The target was a DUF1566 domain-containing protein from Pseudidiomarina, with this sequence: MKTMMGVIGIILCMPTAWASTPQWEPCWYGQELTEQGCQGSIALLSAYDARQVLRANSRWRLPTPKEVDDLIATEGFTALRQHASNTNVSHILTDEFMAHGTEFLTTTVHIESGRTELQPWRKPVLVIWINLDRPE

The starting design was an 81-residue minibinder: NNEPEMSAKEMLDLFMDIIKEYPKELAEKIKGKSIEEKQEIVKQFIKEKYPDKFVKYSSKNAEKARISLAKIIVNFLIEEQ

Structure prediction before any mutation:
């Protein structure tokens, strides 16, 4: 008898934030989705460069640290993590930043541990966008 | 707090506007100066070019924000060299 699956399924289907689930791009920035999955070279961006891309592309936004942490926990992230292992970079860019001393710092999330870490905003890291183009 | 401060977002937006519009002019103005002189030059530049961005802050908080932003802009311009 799978009596608890119905209850668990209901809970898992409800958005935890009382808002729509973000529509992630399927691939790391620089890659393209094909019938073979995400293909091509990952293009690492600093927070500075990512924000230049966003100023030219209103269809995208950066994820929050919480959204990245949720993404990392999904089964679908396995393929993304495997592709990222081909780079020397293990951190994902978020929308969070601060001004400190002589620079801006940005919050990043480690793809394995989920730990947050502040990085100089010119340091290239992994980027994956949230798509804003279509209403849910 | 009773005294609003310029947010990181407001500072970033202004930083991006300044480096887009005045990068060569600022680089020339600060060329050959000490770090402290570079920061003062850029601070005064911000005050002269963007007074409207600081009208909602006290004099103390406006100056604090200009100092912080000047340090970031100087560091950015030095790294571009």
């Amino acid at each position: 008898m799978k009596t608890m699956m119905g209850v668990i399924g209901i809970i898992l289907c409800m958005p935890t934030a009382w808002a729509s689930t973000p529509q992630w791009e399927p691939c790391w920035y620089g890659q393209e989705l094909t019938e073979q999955g995400c293909q091509g070279s990952i293009a690492l961006l600093s927070a500075y460069d990512a924000r230049q891309v966003l100023r030219a592309n209103s269809r995208w936004r950066l994820p929050t640290p919480k959204e990245v942490d949720d993404l990392i926990a999904t089964e679908g992230f396995t393929a993304l993590r495997q592709h990222a292992s081909n780079t020397n970079v293990s951190h994902i860019l978020t929308d969070e930043f601060m001004a400190h001393g002589t620079e801006f710092l940005t919050t990043t999330v480690h793809i394995e541990s989920g730990r947050t870490e502040l990085q100089p905003w010119r340091k290239p890291v992994l980027v994956i966008w949230i798509n804003l183009d279509r209403p849910e | 707090n009773n005294e609003p401060e310029m947010s990181a977002k407001e500072m970033l937006d202004l930083f991006m506007d300044i480096i887009k519009e005045y990068p060569k002019e600022l680089a020339e103005k600060i060329k050959g100066k000490s770090i402290e002189e570079k920061q003062e030059i850029v601070k005064q530049f911000i005050k002269e070019k963007y007074p409207d961005k600081f009208v909602k802050y006290s004099s103390k908080n406006a100056e604090k924000a200009r100092i912080s932003l000047a340090k970031i802009i100087v560091n950015f311009l030095i790294e571009e060299q």

The site combined a helical stretch of the target, carrying Y48, R51, Q52 and R55, with the strand residues F97, M98, A99, E103 and F104. Target loops supplied G101, T102, W121 and R122. Helix 1 of the binder laid A8, M11, L12, F15, M16 and I19 across this aromatic-rich surface. Helix 3 set I72 against target residues 102 to 104 and brought F76, E79 and E80 up to target R122. All structures and outcomes here are computed predictions, and none was measured in an experiment.

Each variant was built on the best binder so far, called the baseline. The first combined M11F, F15Y, D17E and F76V, and its predicted binding was far weaker than the baseline's. Binder M11 and F15 had both rested on target F104, and F76 on target Y48 and R122, while D17 only grazed target R55. The variant could not be placed reliably on the target, so no single substitution could be blamed.

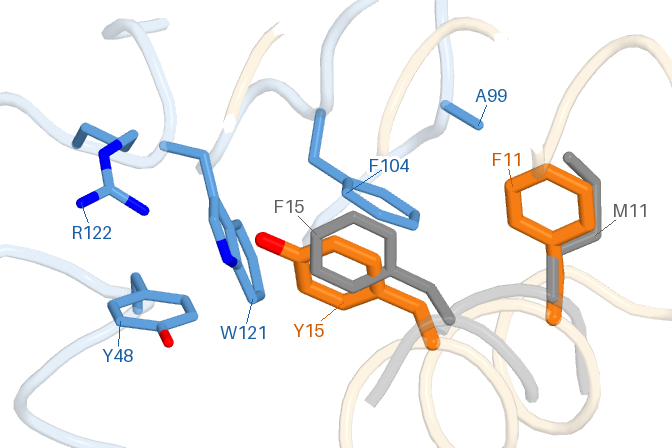
Binder substitutions F15Y and M11F are shown with old side chains in gray, new ones in orange, and target Y48, A99, F104, W121 and R122 in blue. Only one of the repeated predictions is pictured each time, with dashes for its possible hydrogen bonds; a bond that most other predictions lack is treated as absent in the text.

Variant K71R was predicted to preserve affinity. The lysine on helix 3 had leaned on target T102, whereas the arginine kept the positive charge but only brushed target G101 and T102. That packing seemed to matter little, and the baseline stayed, as it did after any tie.

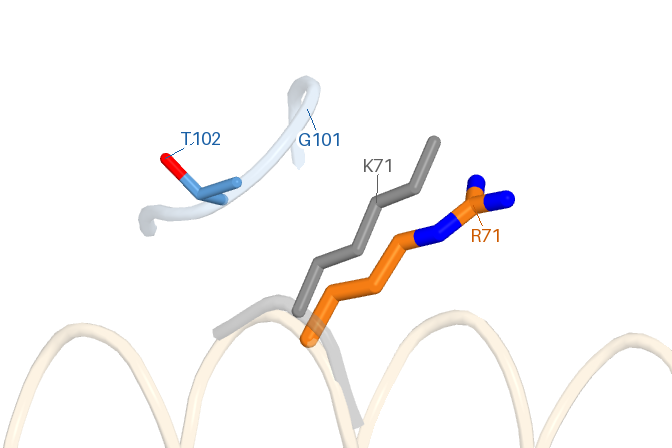
Binder K71R is shown with target G101 and T102.

For F15M, M16Y, K71R and I72V together, the predicted change in binding was a large decrease. Binder F15 and I72 had both met target F104, and M16 had lain against target Y48 and R55. Removing a ring and shortening the isoleucine may have thinned the packing, but there was no dependable complex in which to check.

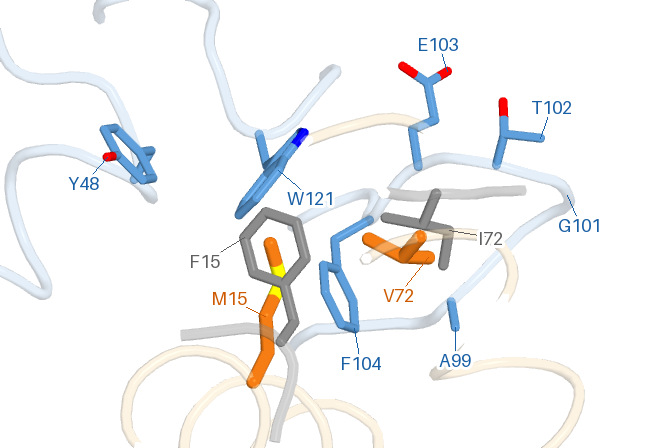
Binder I72V and F15M appear with target residues including T102, F104 and W121.

I72T alone gave far weaker predicted binding than the baseline. The isoleucine had packed against target T102, E103 and F104, and with threonine no convincing bound arrangement emerged. Threonine branches like isoleucine but is smaller and carries a hydroxyl, which suggested that this spot on helix 3 needed nonpolar bulk.

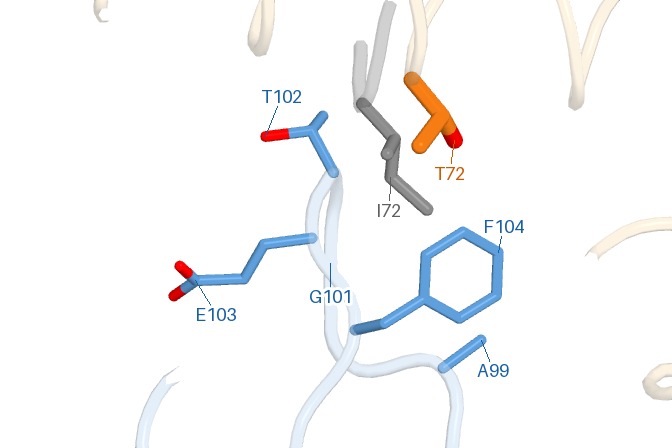
Binder I72T is drawn with target A99 and G101 to F104.

The variant carrying M11A, M16I, I72L and E79R was predicted to lower affinity sharply and yielded no trustworthy complex. It altered three packing residues and reversed the charge of E79, which had formed a salt bridge with target R122. Lost packing and repulsion between arginines were both plausible causes, and they could not be separated.

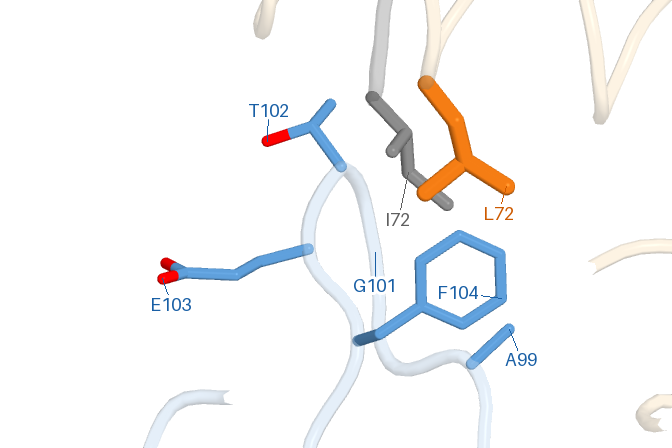
Binder I72L is shown with target A99 and G101 to F104.

For F15Y alone, the prediction was essentially no change in binding. The phenylalanine on helix 1 had touched target F104 and W121, and the tyrosine kept only the first of these. Since the extra hydroxyl was tolerated, it was unlikely by itself to explain the first variant's collapse.

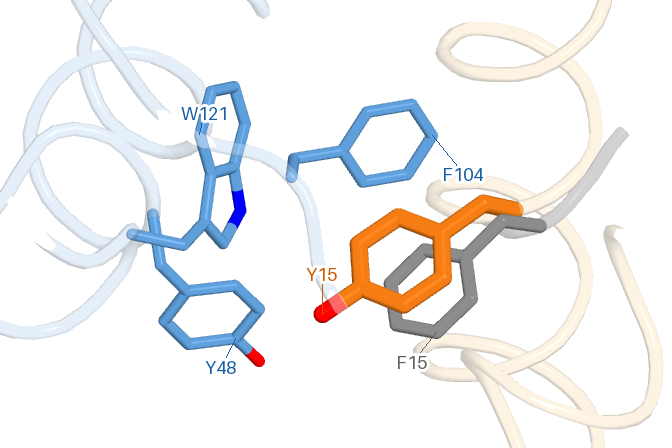
Binder F15Y appears with target Y48, F104 and W121.

F76Q was equivalent to the baseline in predicted binding. The ring on helix 3 had lain against target Y48 and R122, and the glutamine hydrogen-bonded to both while still packing on the tyrosine. Binder E80, meanwhile, lost its salt bridge to target R122, so gains and losses may have cancelled.

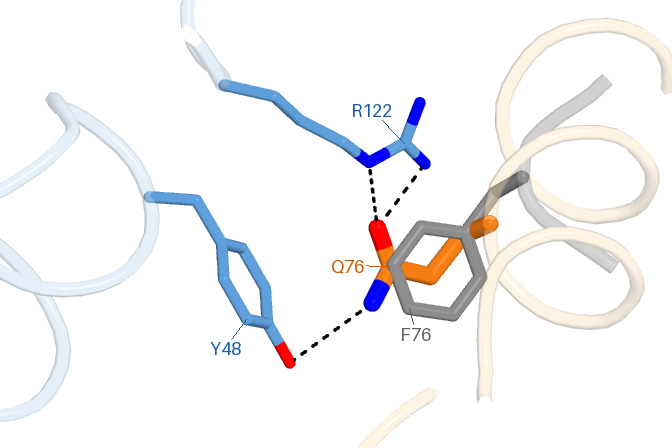
Binder F76Q is drawn with target Y48 and R122.

Variant M11Q was modelled as affinity-preserving. The methionine on helix 1 had reached target A99 and F104, and the similarly long glutamine held on to the latter. Position 11 apparently did not require a strictly nonpolar side chain.

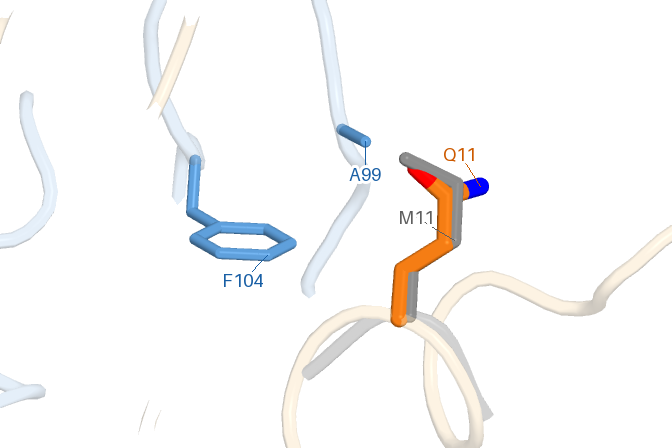
Binder M11Q is shown with target A99 and F104.

The computed change in binding for E80P was negligible. Proline gave up the glutamate's salt bridge and scarcely reached target R122. Proline usually disrupts a helix, but this close to the chain's end there was probably little to disrupt, and binder E79 remained to pair with the arginine.

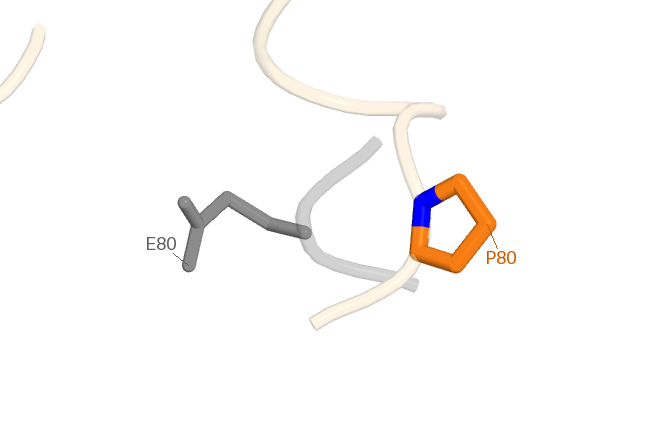
Binder E80P is shown with the old binder laid onto the new pose.

S68Q gave stronger predicted binding than the baseline. The short serine on helix 3 had hardly reached target G101. Glutamine hydrogen-bonded to that residue's backbone and packed against target A99, which binder M11 no longer touched. Its extra length probably let a polar group reach a loop where glycine leaves the backbone accessible. S68Q was carried forward into the new baseline.

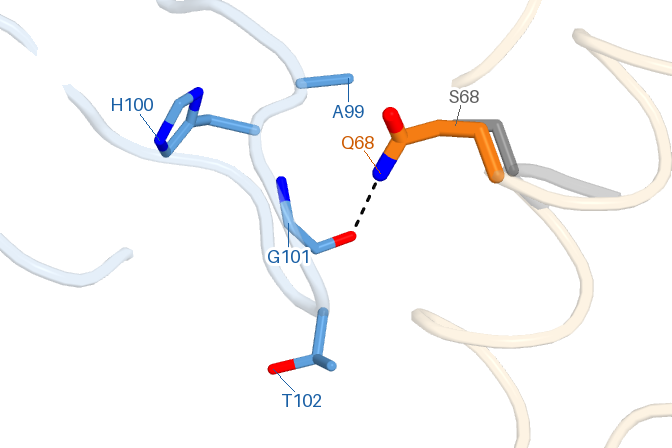
Binder S68Q appears with target A99, H100, G101 and T102.

Variant E80K was expected to preserve affinity. The salt bridge to target R122 disappeared, and the lysine made only glancing contact there. As with proline, this suggested that the ion pair at the tip of helix 3 was dispensable.

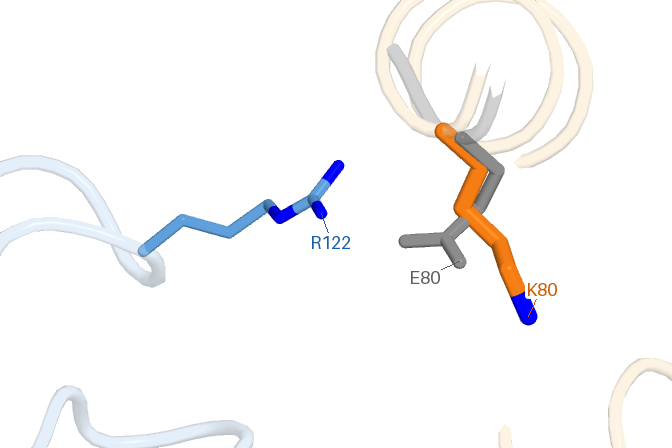
Binder E80K is drawn with target R122.

For A8L, no appreciable change in binding was predicted. The alanine on helix 1 had touched target F97 and M98, and leucine added target A99 and F104. However, binder M11 lost target F104 and binder Q68 lost target A99. The larger side chain seemed to take over its neighbours' contacts, and a new salt bridge from binder D17 to target R55 did not tip the balance.

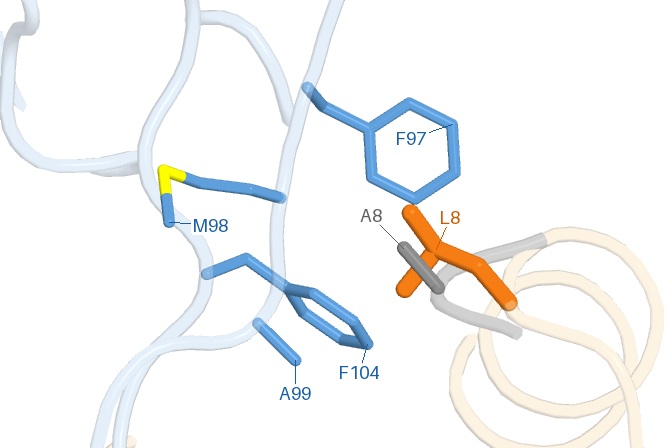
Binder A8L is shown with target F97, M98, A99 and F104.

Together, M16Y, I19F, I72L and N75Q matched the baseline in predicted binding. Binder Y16 spread over target Y48, R51, Q52 and R55 and hydrogen-bonded to the backbone of the first. In exchange, F19 lost the contact with target Y48, and Q75 lost the hydrogen bond to the backbone of target T102. Binder L72 kept the isoleucine's partners, so leucine looked acceptable there, at least in this combination. None was retained.

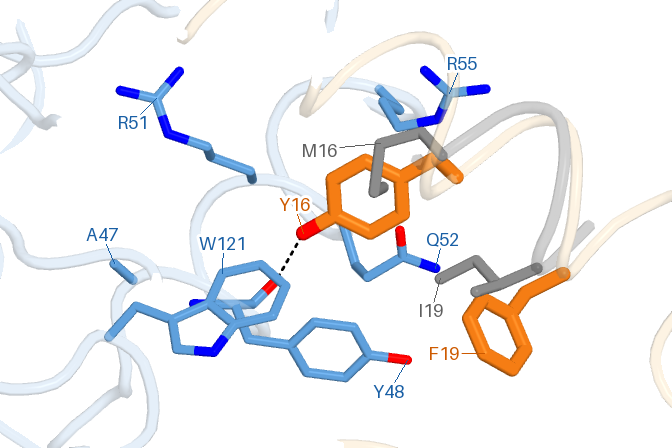
Binder M16Y and I19F appear with target residues including Y48, R51, Q52 and R55.

Variant I72Q was predicted to lower affinity greatly. The glutamine still lay against target T102, E103 and F104 and even added a hydrogen bond to the backbone of target E103, so the contacts alone did not explain the result. A likely reading, consistent with I72T, was that taking a polar group out of water here cost more than a hydrogen bond repaid.

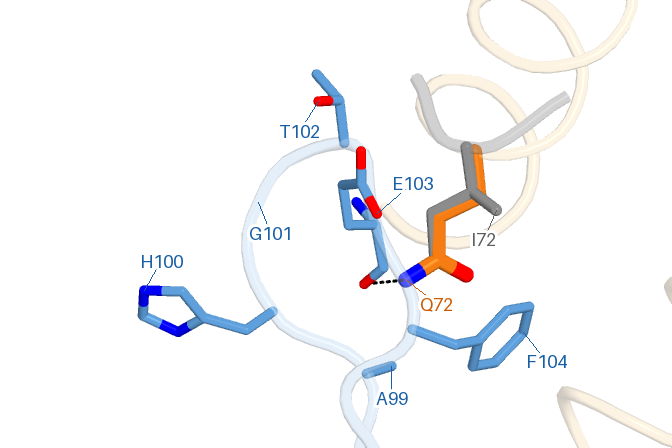
Binder I72Q is drawn with target residues A99 to F104.

The predicted change in binding for L12M was an increase. On helix 1, methionine met the same target residues as leucine, namely R51, F97, F104 and W121, while binder M16 gained a contact with target R51. The longer, more flexible chain may have fitted better among the aromatic rings, which also interact favorably with sulfur. L12M joined S68Q in the baseline.

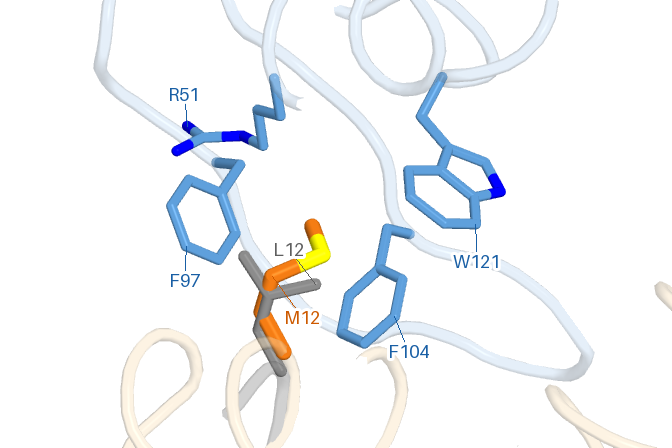
Binder L12M is shown with target R51, F97, F104 and W121.

Against that baseline, the combination of M12F, M16V, K20D and F76Y was predicted to bind more strongly. Binder F12 kept target F97, F104 and W121 and traded target R51 for A47 and Y48. The smaller V16 stayed on target Y48 and R51 but released W121, while binder Y76 moved from target Y48 to W121 and kept R122. Where K20 had made no lasting contact, D20 hydrogen-bonded to target Y48 and Q52 and formed a salt bridge with target R55. Binder D17 also gained a salt bridge to target R51. A ring in the aromatic cluster and an acid beside the arginines both made chemical sense, but neither was tested alone. All four substitutions were carried forward.

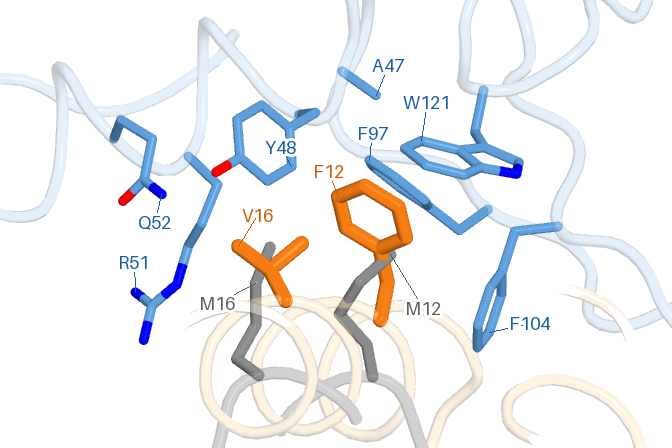
Binder M12F and M16V appear with target residues including Y48, R51, F97, F104 and W121.

Variant L77I was computed to be affinity-preserving. Neither side chain at this helix 3 position made steady contact with the target. Binder I19 slipped off target Y48 without evident cost, and the baseline stood.

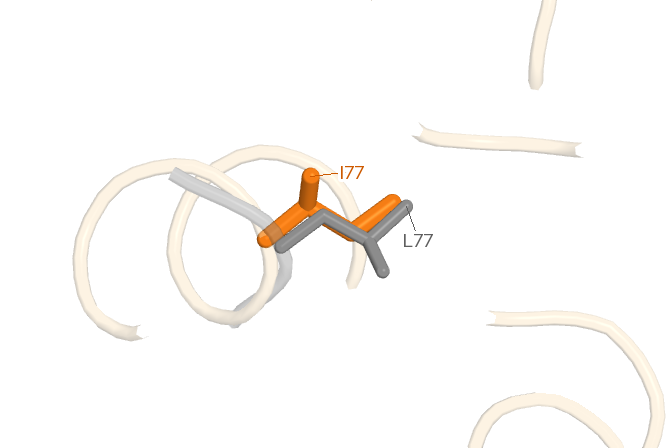
Binder L77I is shown with no target residue near enough to draw.

For F12R, D13F, I19V and Q68N together, the modelled change in binding was a large decrease, with no reliable complex. Arginine put a charge where F12 had sat among the target's rings, and D13F removed an acid paired with target R51. The other two shortened side chains that had reached target Y48 and G101, respectively. Any of these could have contributed, and none was kept.

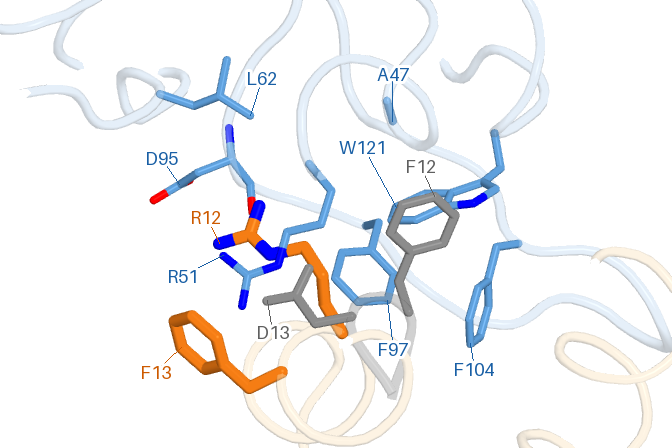
Binder F12R and D13F are drawn with target residues including R51, F97, F104 and W121.

The best design overall carried L12F, M16V, K20D, S68Q and F76Y. Its interface was modelled with confidence, and it was predicted to bind far better than the starting design.

Its sequence was: NNEPEMSAKEMFDLFVDIIDEYPKELAEKIKGKSIEEKQEIVKQFIKEKYPDKFVKYSSKNAEKARIQLAKIIVNYLIEEQ

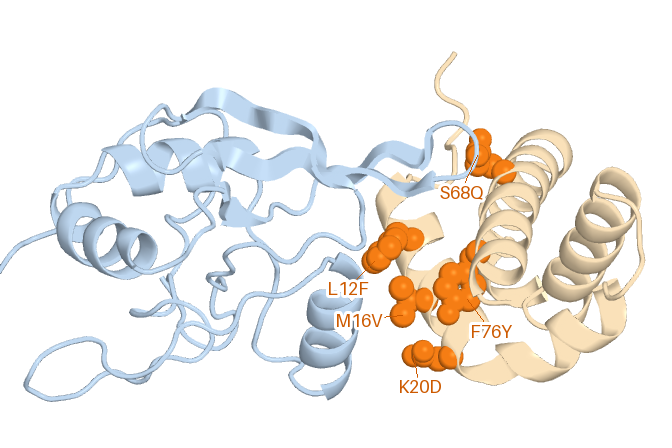
The whole final complex is shown with the target in pale blue, the binder in pale orange and the side chains that differ from the start as orange spheres.

Overall, the predictions favored a binder with two nonpolar anchors. Position 12 faced target F97, F104 and W121, where methionine improved on leucine and phenylalanine belonged to the best combination. Position 72 needed a hydrophobic side chain against target T102 to F104, either isoleucine or possibly leucine. Alongside them, position 15 accepted either phenylalanine or tyrosine.

Around this core, the predictions favored a glutamine at 68 reaching the backbone of target G101. The best design also set acids at 13, 17 and 20 against target R51 and R55, valine at 16 against target Y48, and Y76 and E79 against target R122, although their individual contributions were not isolated. Binder positions 8, 11, 71, 77 and 80 tolerated the single substitutions tried, without benefit. The models argued most clearly against a polar residue at 72. Less certainly, since the evidence came from combined substitutions, they also argued against arginine at 12 or 79 and against shrinking several packing residues at once.